# Shaping a minibinder against NusB

The target is the transcription antitermination protein NusB from Chloroflexota: MGVTQKPEIFTNMLRRNRSKGRSLALQTLFEIDLTKHHMDDVLGHLMVESDLDENHLKFAREIVFGVLDKKKQIDSLIAECATEREVGDLSSLDKSVLRMGILELLDFSDTPPKVVVNEAVELAKIYGSDNSYKFVNGVLGSVLQKLKIKE

The starting design is a 69-residue minibinder: SQKEREEALAEVLEKIREIVKEKAGGDRELADRLLASVVLVLMKYSTKDVSAEEIFEIALKGVDEVMKE

The two are predicted to dock like this:
Amino acid sequence: MGVTQKPEIFTNMLRRNRSKGRSLALQTLFEIDLTKHHMDDVLGHLMVESDLDENHLKFAREIVFGVLDKKKQIDSLIAECATEREVGDLSSLDKSVLRMGILELLDFSDTPPKVVVNEAVELAKIYGSDNSYKFVNGVLGSVLQKLKIKE
Amino acid sequence: SQKEREEALAEVLEKIREIVKEKAGGDRELADRLLASVVLVLMKYSTKDVSAEEIFEIALKGVDEVMKE
Repeated sequence: MGVTQKPEIFTNMLRRNRSKGRSLALQTLFEIDLTKHHMDDVLGHLMVESDLDENHLKFAREIVFGVLDKKKQIDSLIAECATEREVGDLSSLDKSVLRMGILELLDFSDTPPKVVVNEAVELAKIYGSDNSYKFVNGVLGSVLQKLKIKE
Repeated sequence: SQKEREEALAEVLEKIREIVKEKAGGDRELADRLLASVVLVLMKYSTKDVSAEEIFEIALKGVDEVMKE
């Protein structure tokens, strides 16, 4: 009885920590896109609201740095896969979700592609417009096909 | 246009950043907590049918609530 509860509590903590790492990265990317402030300043004030351990903070920083480092490549993929709109015409929220998702597909091979897409869609459901999650799902699905990433 | 909306939201954030600086009175940790709450409000409402002026007021109210903690 107690053993069953312990694994469940441990599993919930791990999922919460990964979700919080992505949420921190998303908030950081959103503010950077909106204000053009430097990532170190933005992460500095947003980390006060985080209860992540050091490894999840490292994860968030790697995502943010990776997106900024590869921004041209990532935005080109968005433009190719979301043919109806210019990338600059997307909301900062939708851009940030897509940029993070694509960065994970490119650089975080240890995360299954289905998990990357599902996490991005869930963030779009939480923060986006009524249509954001469908748009995010469609764009990331097209990116997977263009990158020939196996599920 | 989406560009005009994003510019208006950026202006909201910058206005509230100055207010947060005043309210925190040199307390950097408080200023960071206040600013983080503002960013969450902007993110929550950035894609909603809510004017930038309304978002400004919602964010200011959030700052006042954090100040009460």

The site spans the target's helical stretch from Leu26 to Leu34, the region from His37 to Val48, and residues around Leu93 and Tyr127. The binder meets it with two helices and a loop. All structures and outcomes here come from computation, with nothing measured. Changed residues always belong to the binder, and each mutant is built from and compared with the running best, initially the starting design.

## The second helix and its neighbours

What does Met43Trp do? The methionine nestles among target Leu26, Gln27, Phe30 and Tyr127.

Prediction: The mutant ranks far worse. Tryptophan keeps those partners and adds target Leu93, but binder Arg17 loses its hydrogen bond to target His37, and binder Val39 leaves target Leu46. The rigid ring may be too bulky to seat without disturbing its surroundings.

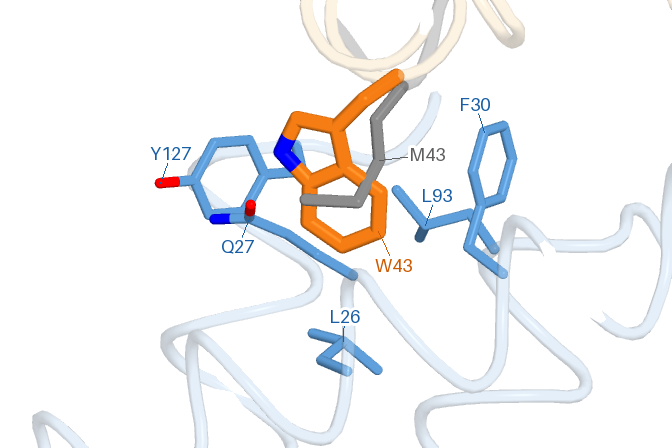
Met43Trp beside target Leu26, Gln27, Phe30, Leu93 and Tyr127, with the old side chain gray, the new one orange and target residues blue. Throughout, dashed lines are the polar contacts of just the one model drawn; the discussion ignores those that don't recur across predictions.

How do Leu9Gln, Glu14Arg and Leu40Phe fare together? The original residues lie against target Leu34, hydrogen-bond to His37 and touch Gln27, respectively.

Prediction: The ranking is essentially unchanged, and the changes are dropped. Gln9 still touches target Leu34, Arg14 finds no lasting partner, and Phe40 moves to target Tyr127. These positions may be tolerant, or gains and losses may cancel.

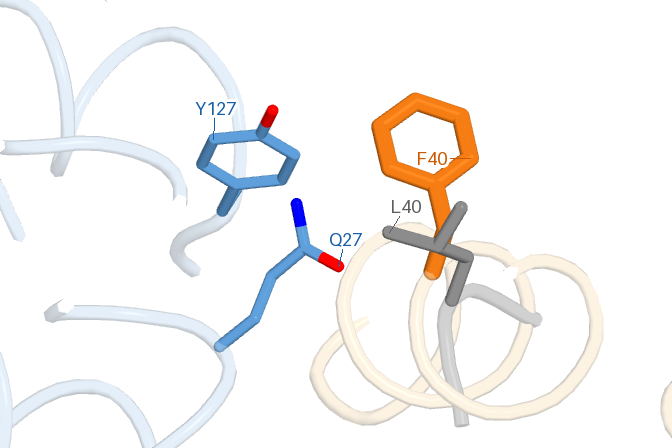
Leu40Phe with target Gln27 and Tyr127.

What about Arg33Asn, where the arginine rests on target Val48?

Prediction: This change is expected to hurt. Asparagine only grazes Val48; arginine's length or positive charge may be useful here.

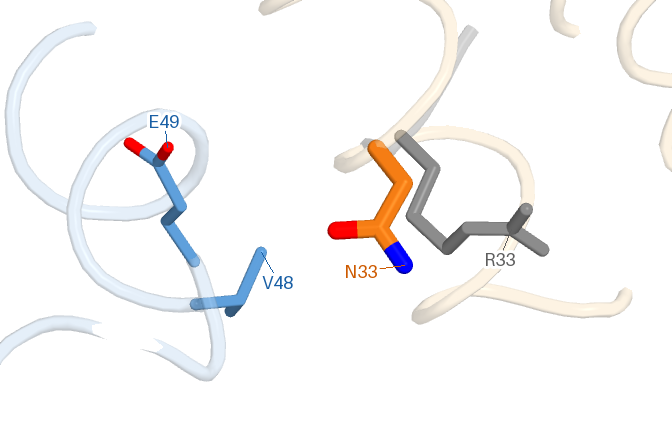
Arg33Asn near target Val48 and Glu49.

What follows from Asp32Thr, Arg33Ser and Met43Phe? Asp32 touches target His45 and Val48, Arg33 shares Val48, and Met43 sits by target Phe30.

Prediction: The mutant is expected to be a much weaker binder. Thr32 retains only target His45, and Ser33 just brushes Glu49. Phe43 adds target Leu93, as tryptophan does. Ring bulk may again be a problem, though no single change can be blamed.

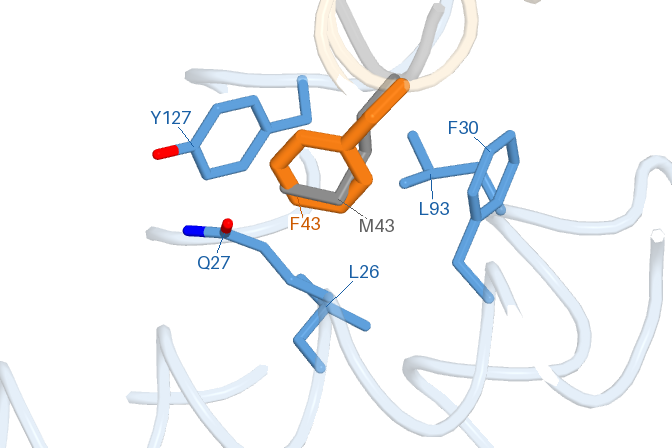
Met43Phe among target Leu26, Gln27, Phe30, Leu93 and Tyr127.

How does Val39Ile compare? The valine leans on target Leu46.

Prediction: It ranks better and becomes the running best. Ile39 lies against target Gln27 and Glu31. On the first helix, Glu14 and Arg17 pick up target His38, while some contacts elsewhere fade. The extra carbon probably fills space beside the target helix while keeping the position nonpolar.

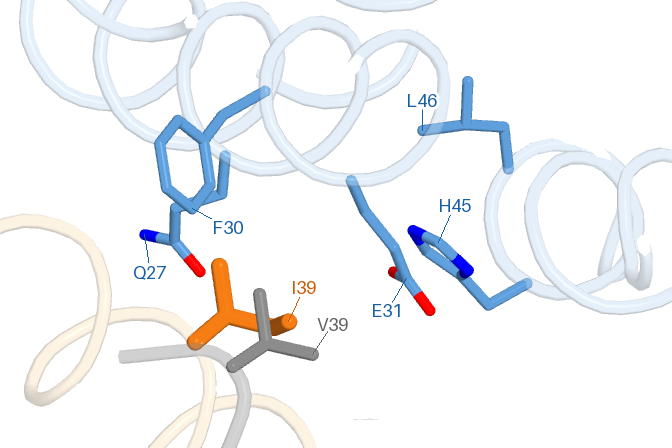
Val39Ile with target Gln27, Phe30, Glu31, His45 and Leu46.

## The loop and the Tyr127 patch

What is the effect of Lys48Arg? This loop lysine hydrogen-bonds to the backbone of target Tyr127 and Gly128.

Prediction: The swap is expected to hurt. Arginine keeps only the Gly128 bond, and binder Ile39 loses target Gln27. Since the charge is preserved, lysine's compact tip probably suits this backbone geometry better.

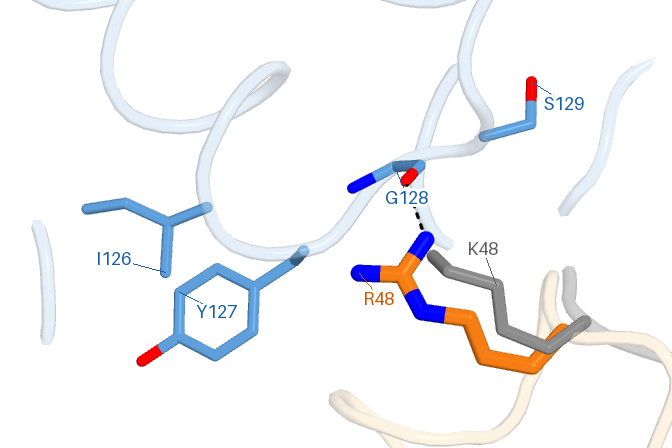
Lys48Arg beside target Ile126, Tyr127, Gly128 and Ser129.

What happens with Met43Lys, at the position surrounded by target Leu26, Gln27, Phe30 and Tyr127?

Prediction: The mutant ranks far worse, and no reliable binding arrangement emerges. Lysine resembles methionine in shape, but burying its charge among largely nonpolar neighbours is likely costly.

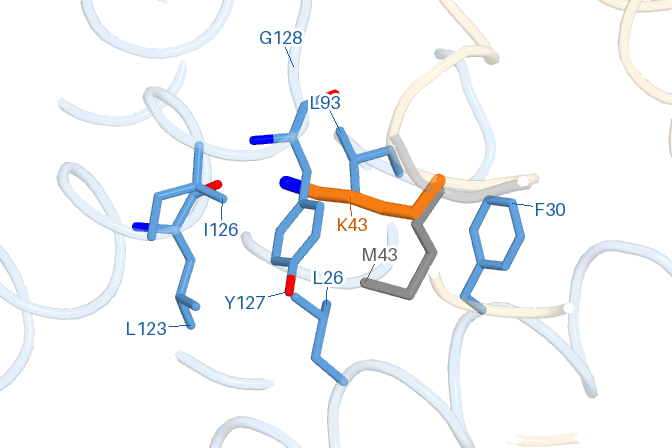
Met43Lys, laid onto the earlier design's pose, near target Leu26, Phe30, Leu93 and Tyr127.

## Around target Glu31 and Val48

What do Arg17Lys, Asp32Ser and Ala36Gln do together? Arg17 forms a salt bridge with target Glu31 and touches His38, while Asp32 and Ala36 hardly reach target His45 and Gln27, respectively.

Prediction: The mutant is expected to be a stronger binder, and all three changes join Ile39 in the running best. Lys17 preserves the salt bridge. Ser32 hydrogen-bonds to the backbone of target His45 and Leu46 and touches Val48, and Gln36 also bonds to the Leu46 backbone. Neutral polar groups plausibly suit this exposed backbone, but the credit cannot be divided.

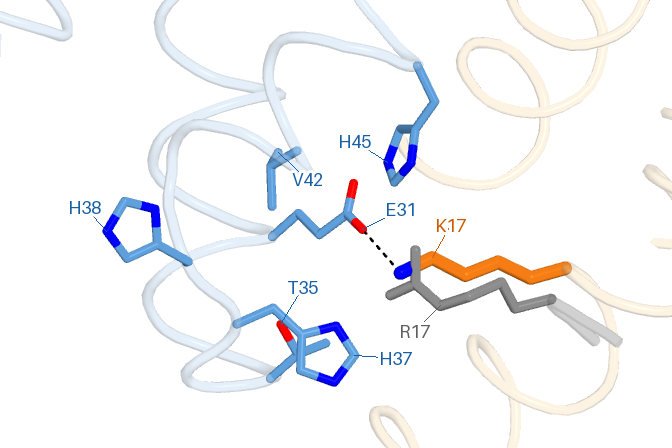
Arg17Lys with target Glu31, His37, His38 and His45.

Does Arg33Lys matter, now that the arginine has no persistent target partner?

Prediction: It makes no real difference and is not kept. Lysine also lacks a steady contact, and offers similar length and charge.

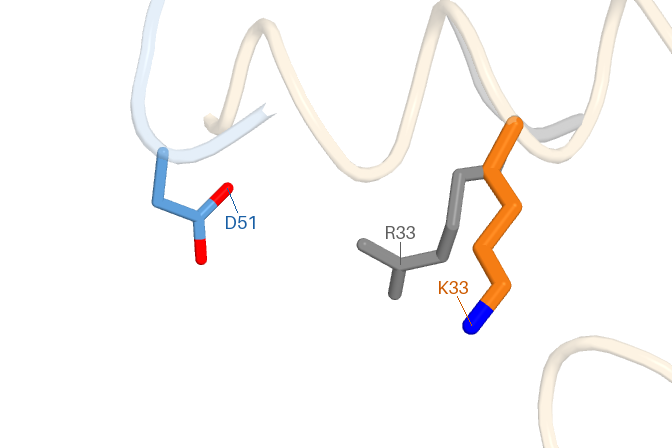
Arg33Lys with target Asp51.

And Glu29Asp, where the glutamate only skims target Val48 and Ser50?

Prediction: The mutant ranks about level, so Glu29 stays. Aspartate skims the same residues plus target Glu49, suggesting that shortening so peripheral a side chain matters little.

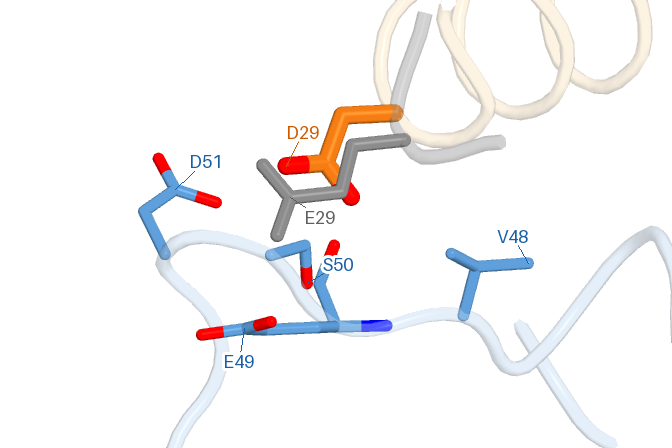
Glu29Asp near target Val48, Glu49, Ser50 and Asp51.

How does Arg33Asn fare in this background, with the arginine making no steady target contact?

Prediction: It ranks worse. Asparagine has no partner either, so direct contacts do not explain the result. Binder Ser32 loses its hold on target Leu46 and Val48, perhaps because asparagine, a poorer helix former than arginine or lysine, unsettles this turn.

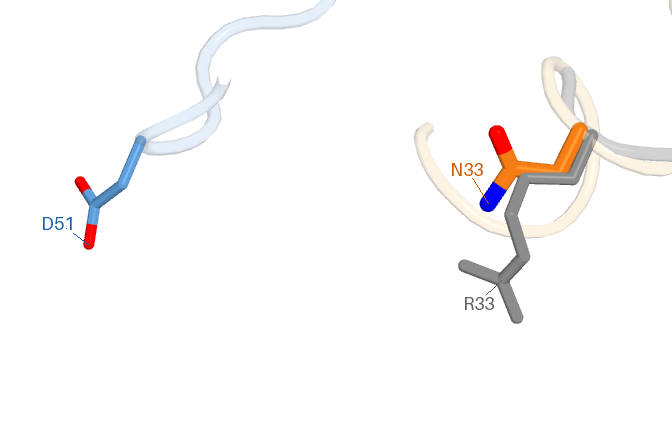
Arg33Asn with target Asp51.

## Along the helical faces

What comes of Leu40Arg, Leu42Asn and Ser46Asp? Leu40 contacts target Gln27 and Tyr127, Leu42 lightly brushes Phe30 and Leu34, and Ser46 rests on Phe30.

Prediction: The combination is expected to hurt greatly. Arg40 keeps only target Tyr127, Asn42 meets Phe30, and Asp46 touches Phe30 and Leu93 while bonding to the backbone of Ser92 and Leu93. Stripping water from polar groups on this oily patch may cost more than the new bonds return, though the changes are not separated.

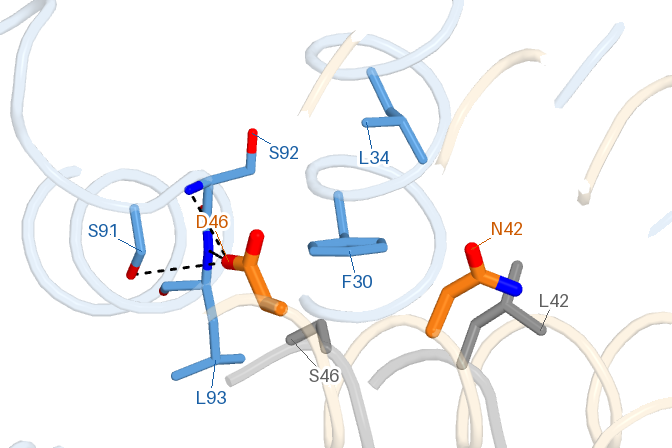
Ser46Asp and Leu42Asn near target Phe30, Leu34, Ser92 and Leu93.

How do Gln36Pro, Leu40Asp and Lys44Tyr perform? Gln36 bonds to the target Leu46 backbone, Leu40 lies on target Gln27 and Tyr127, and Lys44 scarcely meets Tyr127.

Prediction: The mutant ranks worse, and the binder shifts position. Pro36 touches target Leu46 and bonds through its backbone to Gln27, Asp40 bonds to Gln27 and Tyr127, and Tyr44 reaches Ile9 and Tyr127. Binder Ser32 loses its bonds to the target backbone. Proline may distort the helix, although any of the changes could contribute.

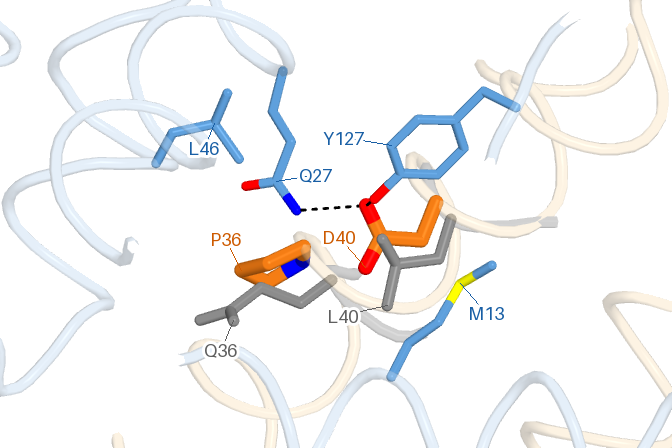
Leu40Asp and Gln36Pro near target Gln27, Leu46 and Tyr127, with the old binder laid onto the new pose.

What does Leu13Gln do, where the leucine presses against target Glu31?

Prediction: A much weaker binder is expected. Gln13 hydrogen-bonds to Glu31, but the salt bridge from binder Lys17 disappears. Glutamine may compete for that carboxylate while giving up nonpolar packing between the binder's helices.

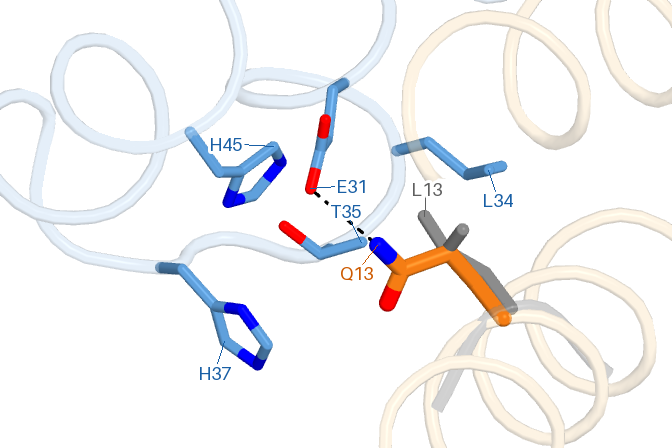
Leu13Gln with target Glu31, Leu34, His37 and His45.

What about Glu14Gln, Lys17Glu and Leu35Ile? Glu14 touches target His37, Lys17 pairs with target Glu31, and Leu35 covers target His45 and Leu46.

Prediction: The mutant ranks far worse. Gln14 has no stable partner, Ile35 keeps only target His45, and Glu17 puts a negative charge beside target Glu31. Repulsion is a likely contributor, though it is not tested alone.

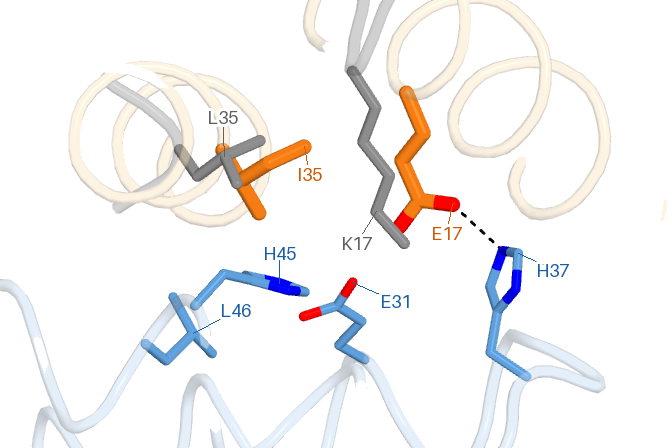
Leu35Ile and Lys17Glu with target Glu31, His37, His45 and Leu46.

How do Gln2Asp, Lys17Glu and Met43Ala fare? Gln2 touches target Ser91, Lys17 bridges to target Glu31, and Met43 fills the patch that includes target Phe30 and Leu93.

Prediction: They are expected to hurt severely, and the binder's placement becomes too uncertain to read contacts. Charge reversal at 17 and a cavity at 43 are both plausible causes.

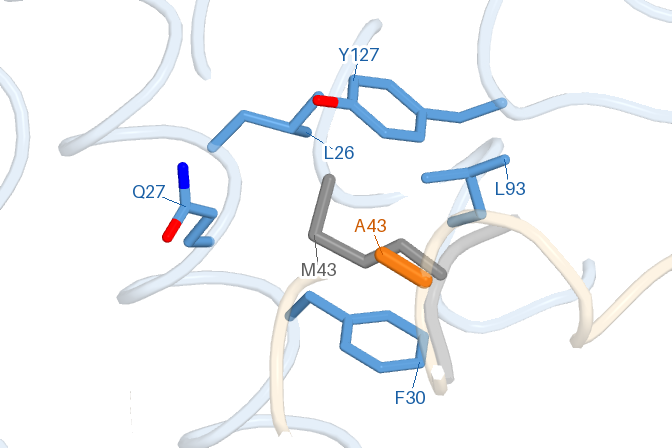
Met43Ala among target Leu26, Gln27, Phe30, Leu93 and Tyr127.

## The whole interface

The best design carries Arg17Lys, Asp32Ser, Ala36Gln and Val39Ile, ranks far better than the start, and has a confidently predicted interface: SQKEREEALAEVLEKIKEIVKEKAGGDRELASRLLQSVILVLMKYSTKDVSAEEIFEIALKGVDEVMKE

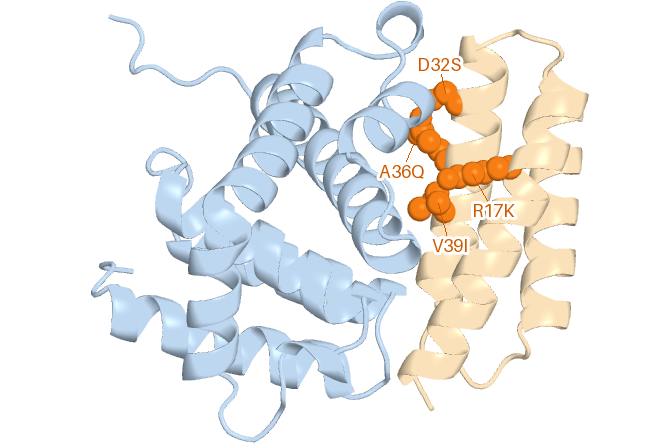
The final complex, with the target pale blue, the binder pale orange and side chains that differ from the start as orange spheres.

The predictions favor a flexible, nonpolar methionine at binder position 43, set among target Leu26, Gln27, Phe30, Leu93 and Tyr127. They also favor isoleucine at 39 against target Gln27 and Glu31, leucine at 13, and a positive residue at 17 facing Glu31. At the edges, Ser32 and Gln36, gained together with Lys17, engage the target backbone around Leu46, while Lys48 engages it at Tyr127 and Gly128. Position 33 does best with arginine or lysine, even without a steady contact.

The predictions disfavor rings or charge at 43, glutamine at 13, asparagine at 33 and arginine at 48. On the less certain evidence of combined changes, they also disfavor an acid at 17, proline at 36 and added charge at 40 or 46. Extra hydrogen bonds are not expected to help when they come at the cost of nonpolar packing or an existing salt bridge.